User: The target is an archaeal HEAT repeat domain-containing protein.

Target sequence: MNKADAKNLLLEEMEEAFYRKDVEYFKALLKHEDFDIRARAVCILVEIAEGEDAVEPICDVLLNDPNALVRHEAAFSLGQMGYAKAVDALISAMLKDDSPFVRHEAAIALGVIGSESARRALIQALNDESKEVRESAEIALVNLDYLAYSRQKGSSSVNSRFARLTGG

Starting minibinder: DLDDLYFVIEMMLMDIARQLRERAEESGSIDEEDVSIMVKIMETELRVIRKNFDDPETILLAAEMLFSKYLRFIREFQRKNRSS

Structure prediction before any mutation:
């Protein structure tokens, strides 16, 4: 069987697993040899996992996957999921990942989550060597300021502006 | 050729930005500041992709994943507004 045929069979299998909402199947695909399969599995887990079930596996991807696109998608997905338990992993990625592609997305994701505990790290990221990381940290800090202001006005229903804009 | 690839990708970004502005003008539920932030994020993402990858397969996947997020948002936005 050639690679194209094998990949087509895998994509069909993934589609069936997606309709079954088979979370354990996609968690296993986070270890797949092909980086594009790992990236897709991260995104699918966000759509099908219940609650915080996928947060720890995706944090592991963010911190340990050898491919920067996969780590980037993990950062995006953790932001979309919105759970505070991802904040420490995102801070680590924002400050320490070798790739500005990952660091900038981790900054955006911290802004999407909106946890005040990320503020000090975001301020530190304003000194990143990458203009795009600095810009992303600025955007995230503006969102934290917006959420802090809204809490002072007693609004409990304010959604993160970024969640609507990046999460669809 | 990477320059040709990025030309196409940037044309798609401009088209998505145009669609976002049209939806903001039509409904008012997304204001111009929201659209400006979305476009800024897409432009930042594209610059980072361009600076960090030179492999067409990775560039195409990254662009596909970026644009599909915004295209899904636009489609969901249109569906909601047609039902109102």
């Amino acid at each position: 069987m050639n690679k194209a045929d094998a990949k087509n069979l895998l994509l069909e299998e993934m589609e069936e697993a997606f309709y079954r909402k088979d979370v354990e199947y996609f968690k296993a695909l986070l270890k797949h040899e092909d980086f594009d399969i790992r990236a897709r599995a991260v995104c699918i887990l966000v759509e099908i996992a219940e609650g915080e079930d996928a947060v720890e596996p995706i944090c592991d991807v963010l911190l340990n996957d050898p491919n920067a696109l996969v780590r980037h998608e993990a950062a995006f997905s953790l932001g979309q999921m919105g759970y505070a338990k991802a904040v420490d992993a995102l801070i680590s990625a924002m400050l320490k990942d070798d790739s500005p592609f990952v660091r900038h997305e981790a900054a955006i994701a911290l802004g999407v989550i909106g946890s005040e505990s990320a503020r000090r790290a975001l301020i530190q990221a304003l000194n990143d060597e990458s203009k795009e990381v600095r810009e992303s940290a600025e955007i995230a800090l503006v969102n934290l300021d917006y959420l802090a202001y809204s809490r002072q006005k007693g609004s409990s229903s304010v959604n993160s502006r970024f969640a609507r804009l990046t999460g669809g | 050729d990477l320059d040709d690839l990025y030309f196409v990708i940037e044309m798609m970004l401009m088209d998505i930005a145009r669609q976002l502005r049209e939806r903001a003008e039509e409904s008012g539920s997304i204001d111009e500041e929201d659209v400006s932030i979305m476009v800024k994020i897409m432009e930042t993402e594209l610059r980072v992709i361009r600076k960090n990858f030179d492999d067409p397969e990775t560039i195409l996947l990254a662009a596909e994943m970026l644009f599909s997020k915004y295209l899904r948002f636009i489609r969901e936005f249109q569906r909601k507004n047609r039902s109102s």

Expert: All structures and binding effects here are predictions from scoring modelled interfaces, not measurements.

User: What happens with p.Glu33Val and p.Glu45Pro, both in the binder's second helix?

Expert: Predicted affinity falls sharply, and no reliable bound structure emerges. Glu33 only grazes the target's Arg161, but Glu45 hydrogen-bonds to the target's His72 and His104. Proline cannot make those bonds and tends to disrupt helices, so it is the likelier cause.

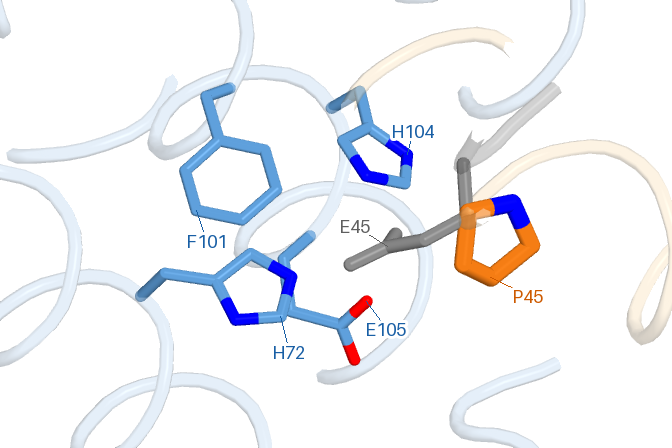
p.Glu45Pro near target His72, His104 and Glu105, with the old side chain gray, the new one orange and target residues blue. The close-ups each come from a single predicted structure, whose polar contacts are dashed; the text counts only contacts that most of the models share.

User: And p.Phe53Tyr, in the loop after that helix?

Expert: This mutant is predicted to bind worse. Phenylalanine rests against the target's Ala68 and Phe101, whereas tyrosine keeps only Phe101, and binder Met38 and Asn52 also lose contacts. The added hydroxyl may suit this nonpolar patch poorly.

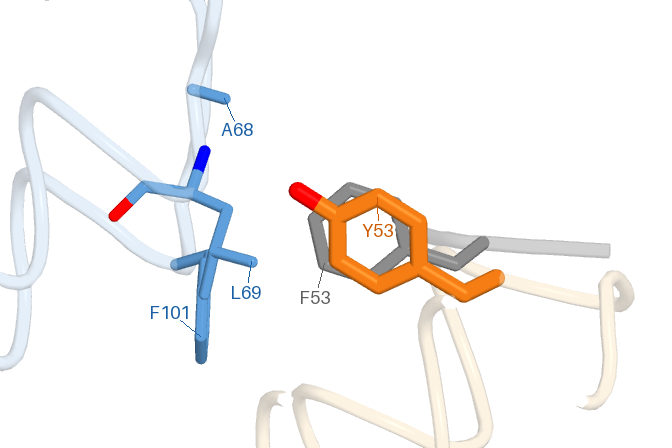
p.Phe53Tyr beside target Ala68, Leu69 and Phe101.

User: What about p.Ile37Met in the second helix with p.Lys69Ile in the third?

Expert: The pair is inferior by the score. Methionine touches the target's Leu165 as isoleucine does. Ile69 keeps contact with target Phe76 and adds Gly167, but gives up lysine's salt bridge to Glu73. Leaving that carboxylate without this partner may be the cost.

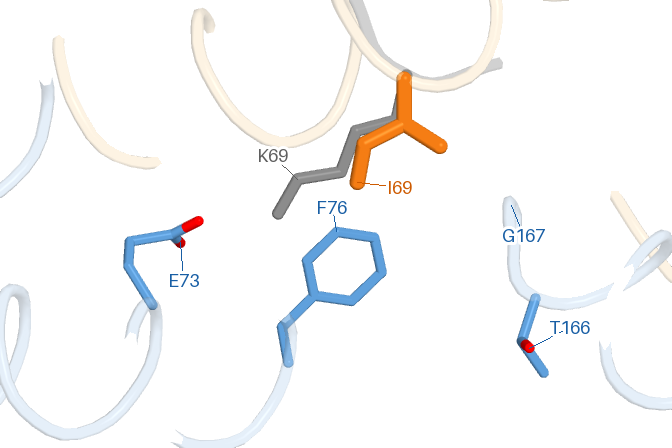
p.Lys69Ile with target Glu73, Phe76 and Gly167.

User: How do p.Glu45Thr, p.Asn52Lys and p.Glu64Leu fare?

Expert: By the model, binding is far less likely, with no dependable placement. The replacements alter the histidine partner at 45, change Asn52 where the second helix meets target Phe101, and remove the third helix's salt bridge from Glu64 to target Arg40. Their effects cannot be separated.

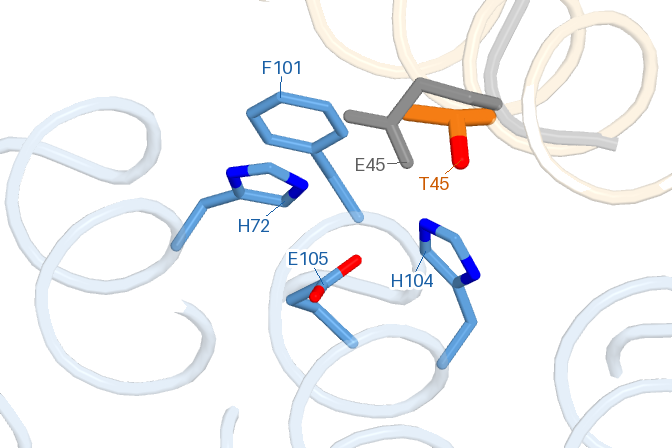
p.Glu45Thr, laid onto the incumbent's pose, near target His72 and His104.

User: Suppose the replacements are p.Glu33Leu, p.Glu45Asp and p.Glu64Lys.

Expert: Predicted affinity falls steeply, and the complex is uncertain. Leu33 replaces a marginal contact, aspartate has less reach toward the target's histidines, and Lys64 would put a positive charge by target Arg40, plausibly turning attraction into repulsion.

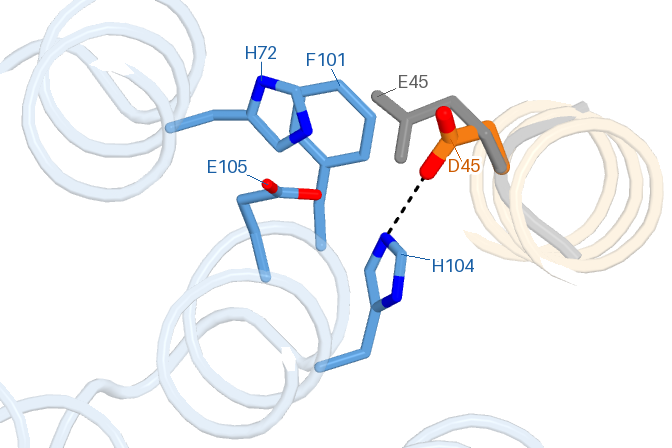
p.Glu45Asp near target His72, His104 and Glu105.

User: What of p.Lys51His, p.Asn52Ile and p.Ala62Leu?

Expert: The mutant is predicted to bind much worse and has no trustworthy pose. In the incumbent, Lys51 on the second helix forms a salt bridge with target Glu132, which a shorter, mostly neutral histidine would struggle to keep. The other two replacements add hydrophobic bulk near target Phe101, with unknown individual effects.

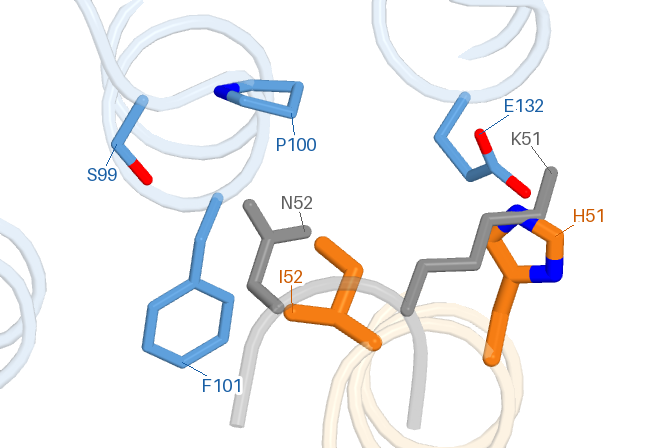
p.Asn52Ile and p.Lys51His near target Ser99, Phe101 and Glu132.

User: And p.Ala62Asp alone, in the third helix?

Expert: Predicted affinity is essentially unchanged, so the incumbent stays. Alanine merely brushes the target's Leu69 and Phe101. Aspartate packs against both but brings its charge near the target's Glu73, so gain and penalty may cancel.

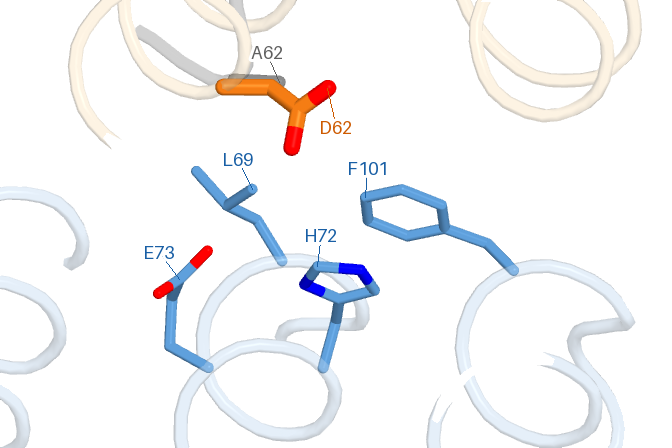
p.Ala62Asp among target Leu69, Glu73 and Phe101.

User: What do p.Asp34Trp, p.Met38Phe and p.Asn52Trp do along the second helix?

Expert: They are far inferior by the score. Trp34 lies against target Arg161 and Leu165 but loses aspartate's salt bridges to Arg161 and Arg164. Phe38 keeps methionine's contact with target Leu165. Trp52 adds a hydrogen bond to target Ser99 and packing on Pro100. Extra contact does not rescue the mutant, and the cause remains unclear.

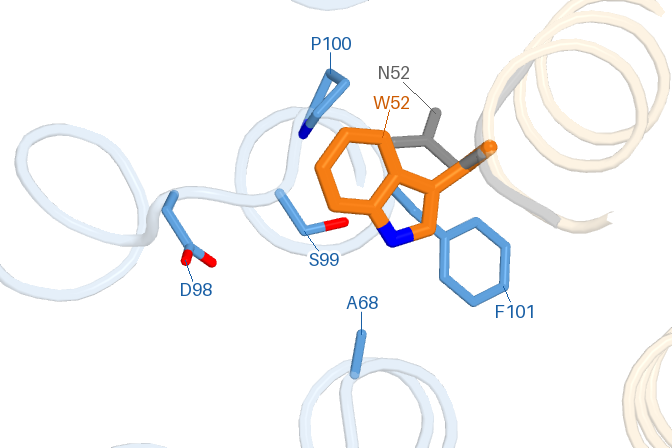
p.Asn52Trp beside target Ser99, Pro100 and Phe101.

User: How about p.Glu45Asp with p.Phe53Lys?

Expert: The model makes binding much less likely and settles on no convincing arrangement. The side chain facing the target's histidines is shortened, while a charge replaces the ring against target Ala68 and Phe101. Either could be damaging.

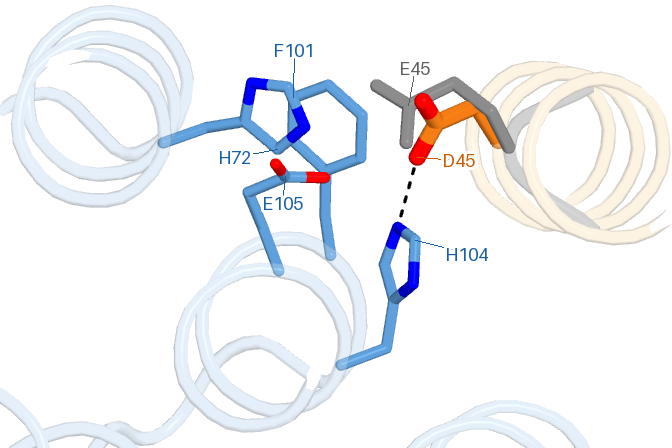
p.Glu45Asp with target His72, Phe101 and His104.

User: What follows from p.Ile30Leu and p.Lys69His?

Expert: Predicted affinity rises, and this mutant becomes the incumbent. Position 30, in a loop, has no lasting target contact either way. His69 trades the salt bridge to target Glu73 for a hydrogen bond and still packs on Phe76. Unlike isoleucine, it may satisfy both neighbours, though Leu30 could contribute indirectly. Binder Ile41 also gains target Ile108, while Ile37, Met38 and Asn52 lose contacts.

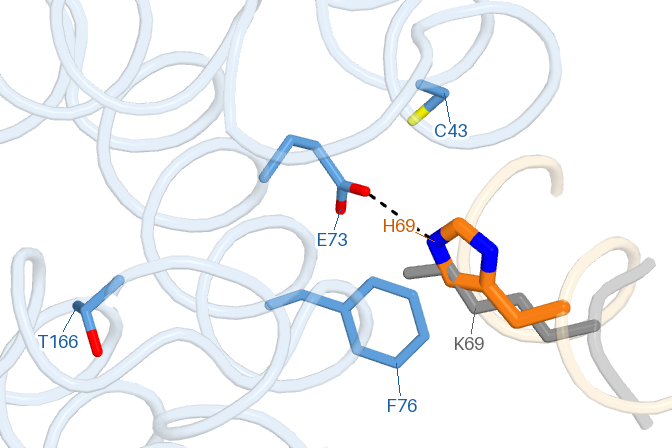
p.Lys69His beside target Glu73 and Phe76.

User: From there, what about p.Lys51Thr, p.Leu61Ala and p.Ala62Ile?

Expert: This mutant is predicted to bind far worse. Thr51 loses the salt bridge to target Glu132. On the third helix, Leu61 packs against target Phe35, Asp36 and Leu69, a patch alanine scarcely reaches. Ile62 gains packing on target Leu69 and Phe101, apparently too little to compensate.

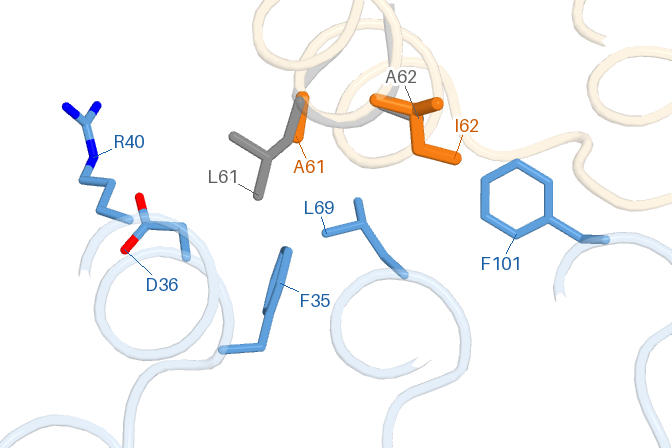
p.Leu61Ala and p.Ala62Ile near target Phe35, Asp36, Leu69 and Phe101.

User: And p.Val48Leu, in the second helix?

Expert: It is superior by the score and is carried forward. Valine contacts the target's Phe101, His104 and Glu132. Leucine keeps these and reaches Pro100, probably filling the site more completely. As the sole replacement, it earns the credit.

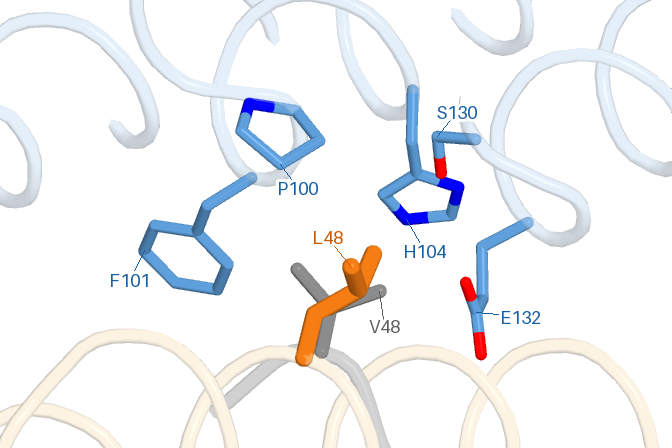
p.Val48Leu among target Pro100, Phe101, His104 and Glu132.

User: What happens with p.Leu48Ile, p.Asn52Gln and p.Phe73Met?

Expert: Predicted affinity drops a long way. Isoleucine misses target Pro100, suggesting that shape matters as well as size. Gln52 only skims that proline, on which Asn52 packs in the incumbent. In the third helix, Met73 keeps target Leu165 but exchanges Arg164 for Thr166. Any of these may contribute.

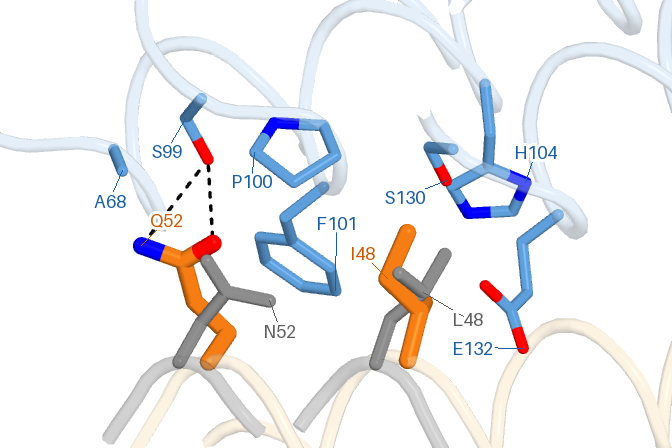
p.Leu48Ile and p.Asn52Gln near target Ser99, Pro100, Phe101 and His104.

User: And with p.Arg47Gly and p.Leu48His?

Expert: Binding is far less likely, by the model. Gly47 removes salt bridges to target Glu132 and Glu135 and may loosen the second helix. His48 hydrogen-bonds to target His104 but loses leucine's contact with Pro100.

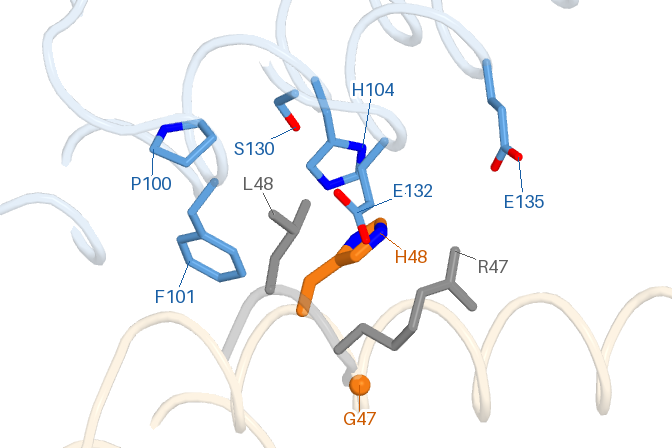
p.Leu48His and p.Arg47Gly near target Pro100, His104, Glu132 and Glu135.

User: How does p.Glu33Asn with p.Glu45Ile compare?

Expert: It is inferior by the score. In this incumbent, Glu33 forms a salt bridge with target Arg161, which asparagine hardly contacts. Ile45 still packs on target His104 but hydrogen-bonds to neither histidine. Those polar losses may outweigh removing a negative charge near target Glu105.

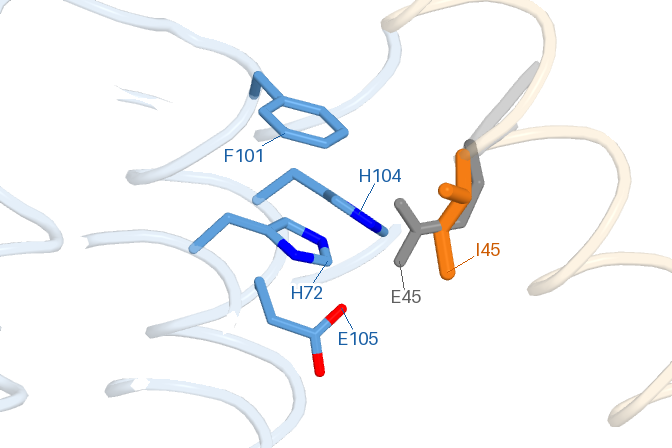
p.Glu45Ile beside target His72, His104 and Glu105.

User: What about p.Asp31Ser, p.Thr44Ile and p.Asn52Glu?

Expert: The mutant is predicted to bind better and becomes the incumbent. Ser31, in a loop, gives up only a faint contact with target Arg161. On the second helix, Ile44 extends threonine's packing on target Glu132 to His104 and Glu135, probably using the glutamates' nonpolar stems. Glu52 swaps target Pro100 for Phe101 and hydrogen-bonds to Ser99. Trp52 makes that bond too, so it alone guarantees nothing, and the credit cannot be divided.

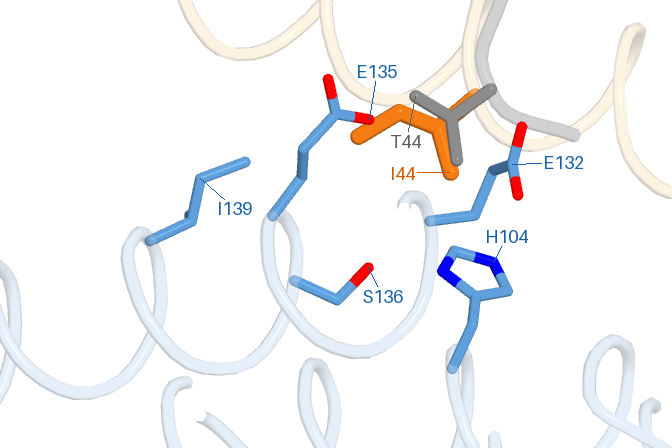
p.Thr44Ile against target His104, Glu132 and Glu135.

User: And p.Met11Asp, p.Asp34Gly and p.Glu45Thr?

Expert: Predicted affinity holds about level, so the incumbent remains. Position 11, in the first helix, makes no steady target contact. Gly34 loses the salt bridge to target Arg161. Thr45 keeps a hydrogen bond to target His104 and loses His72, but removes the like charge near Glu105, a possible trade-off. Neither Asp34 nor Glu45 appears indispensable in this background.

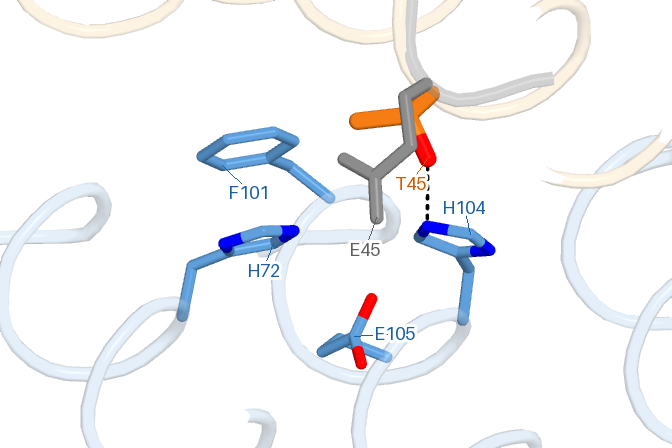
p.Glu45Thr near target His72, His104 and Glu105.

User: Which design is best overall?

Expert: The incumbent, carrying p.Ile30Leu, p.Asp31Ser, p.Thr44Ile, p.Val48Leu, p.Asn52Glu and p.Lys69His. It is predicted to bind far better than the starting design, with a confidently modelled interface.

Final sequence: DLDDLYFVIEMMLMDIARQLRERAEESGSLSEEDVSIMVKIMEIELRLIRKEFDDPETILLAAEMLFSHYLRFIREFQRKNRSS

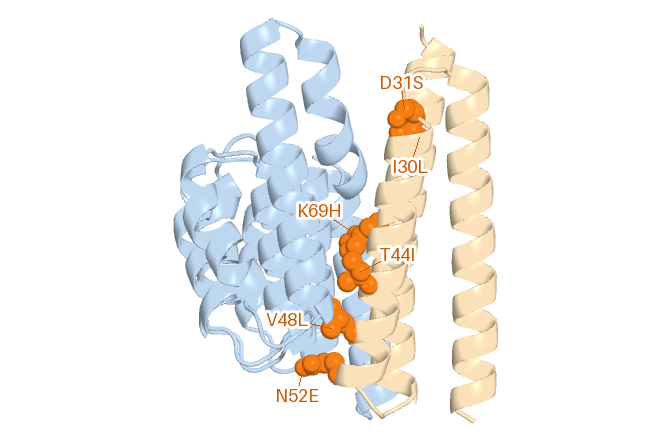
The final complex, with the target pale blue, the binder pale orange and side chains that differ from the start as orange spheres.

User: What does this target want from a binder?

Expert: The predictions favor nonpolar side chains on the second and third helices, fitted around the target's Pro100, Phe101, His104 and Leu69. The clearest preferences, from single replacements, are binder Leu48 over valine and, in the adjoining loop, Phe53 over tyrosine. Ile44 against target His104 and Leu61 against target Phe35 have support only from combined replacements.

Around that packing, the predictions favor matched polar partners: positive Arg47 and Lys51 for the target's Glu132 and Glu135, a hydrogen-bonding residue at 45 for its His104, and histidine at 69 for its Glu73 and Phe76. Glu52 suits the edge by target Ser99 in the best design.

Things to avoid, mostly inferred from combinations, are proline or glycine in the middle of the second helix, a charge at 53, a shrunken side chain at 61, a positive charge facing target Arg40, and several bulky aromatics added at once.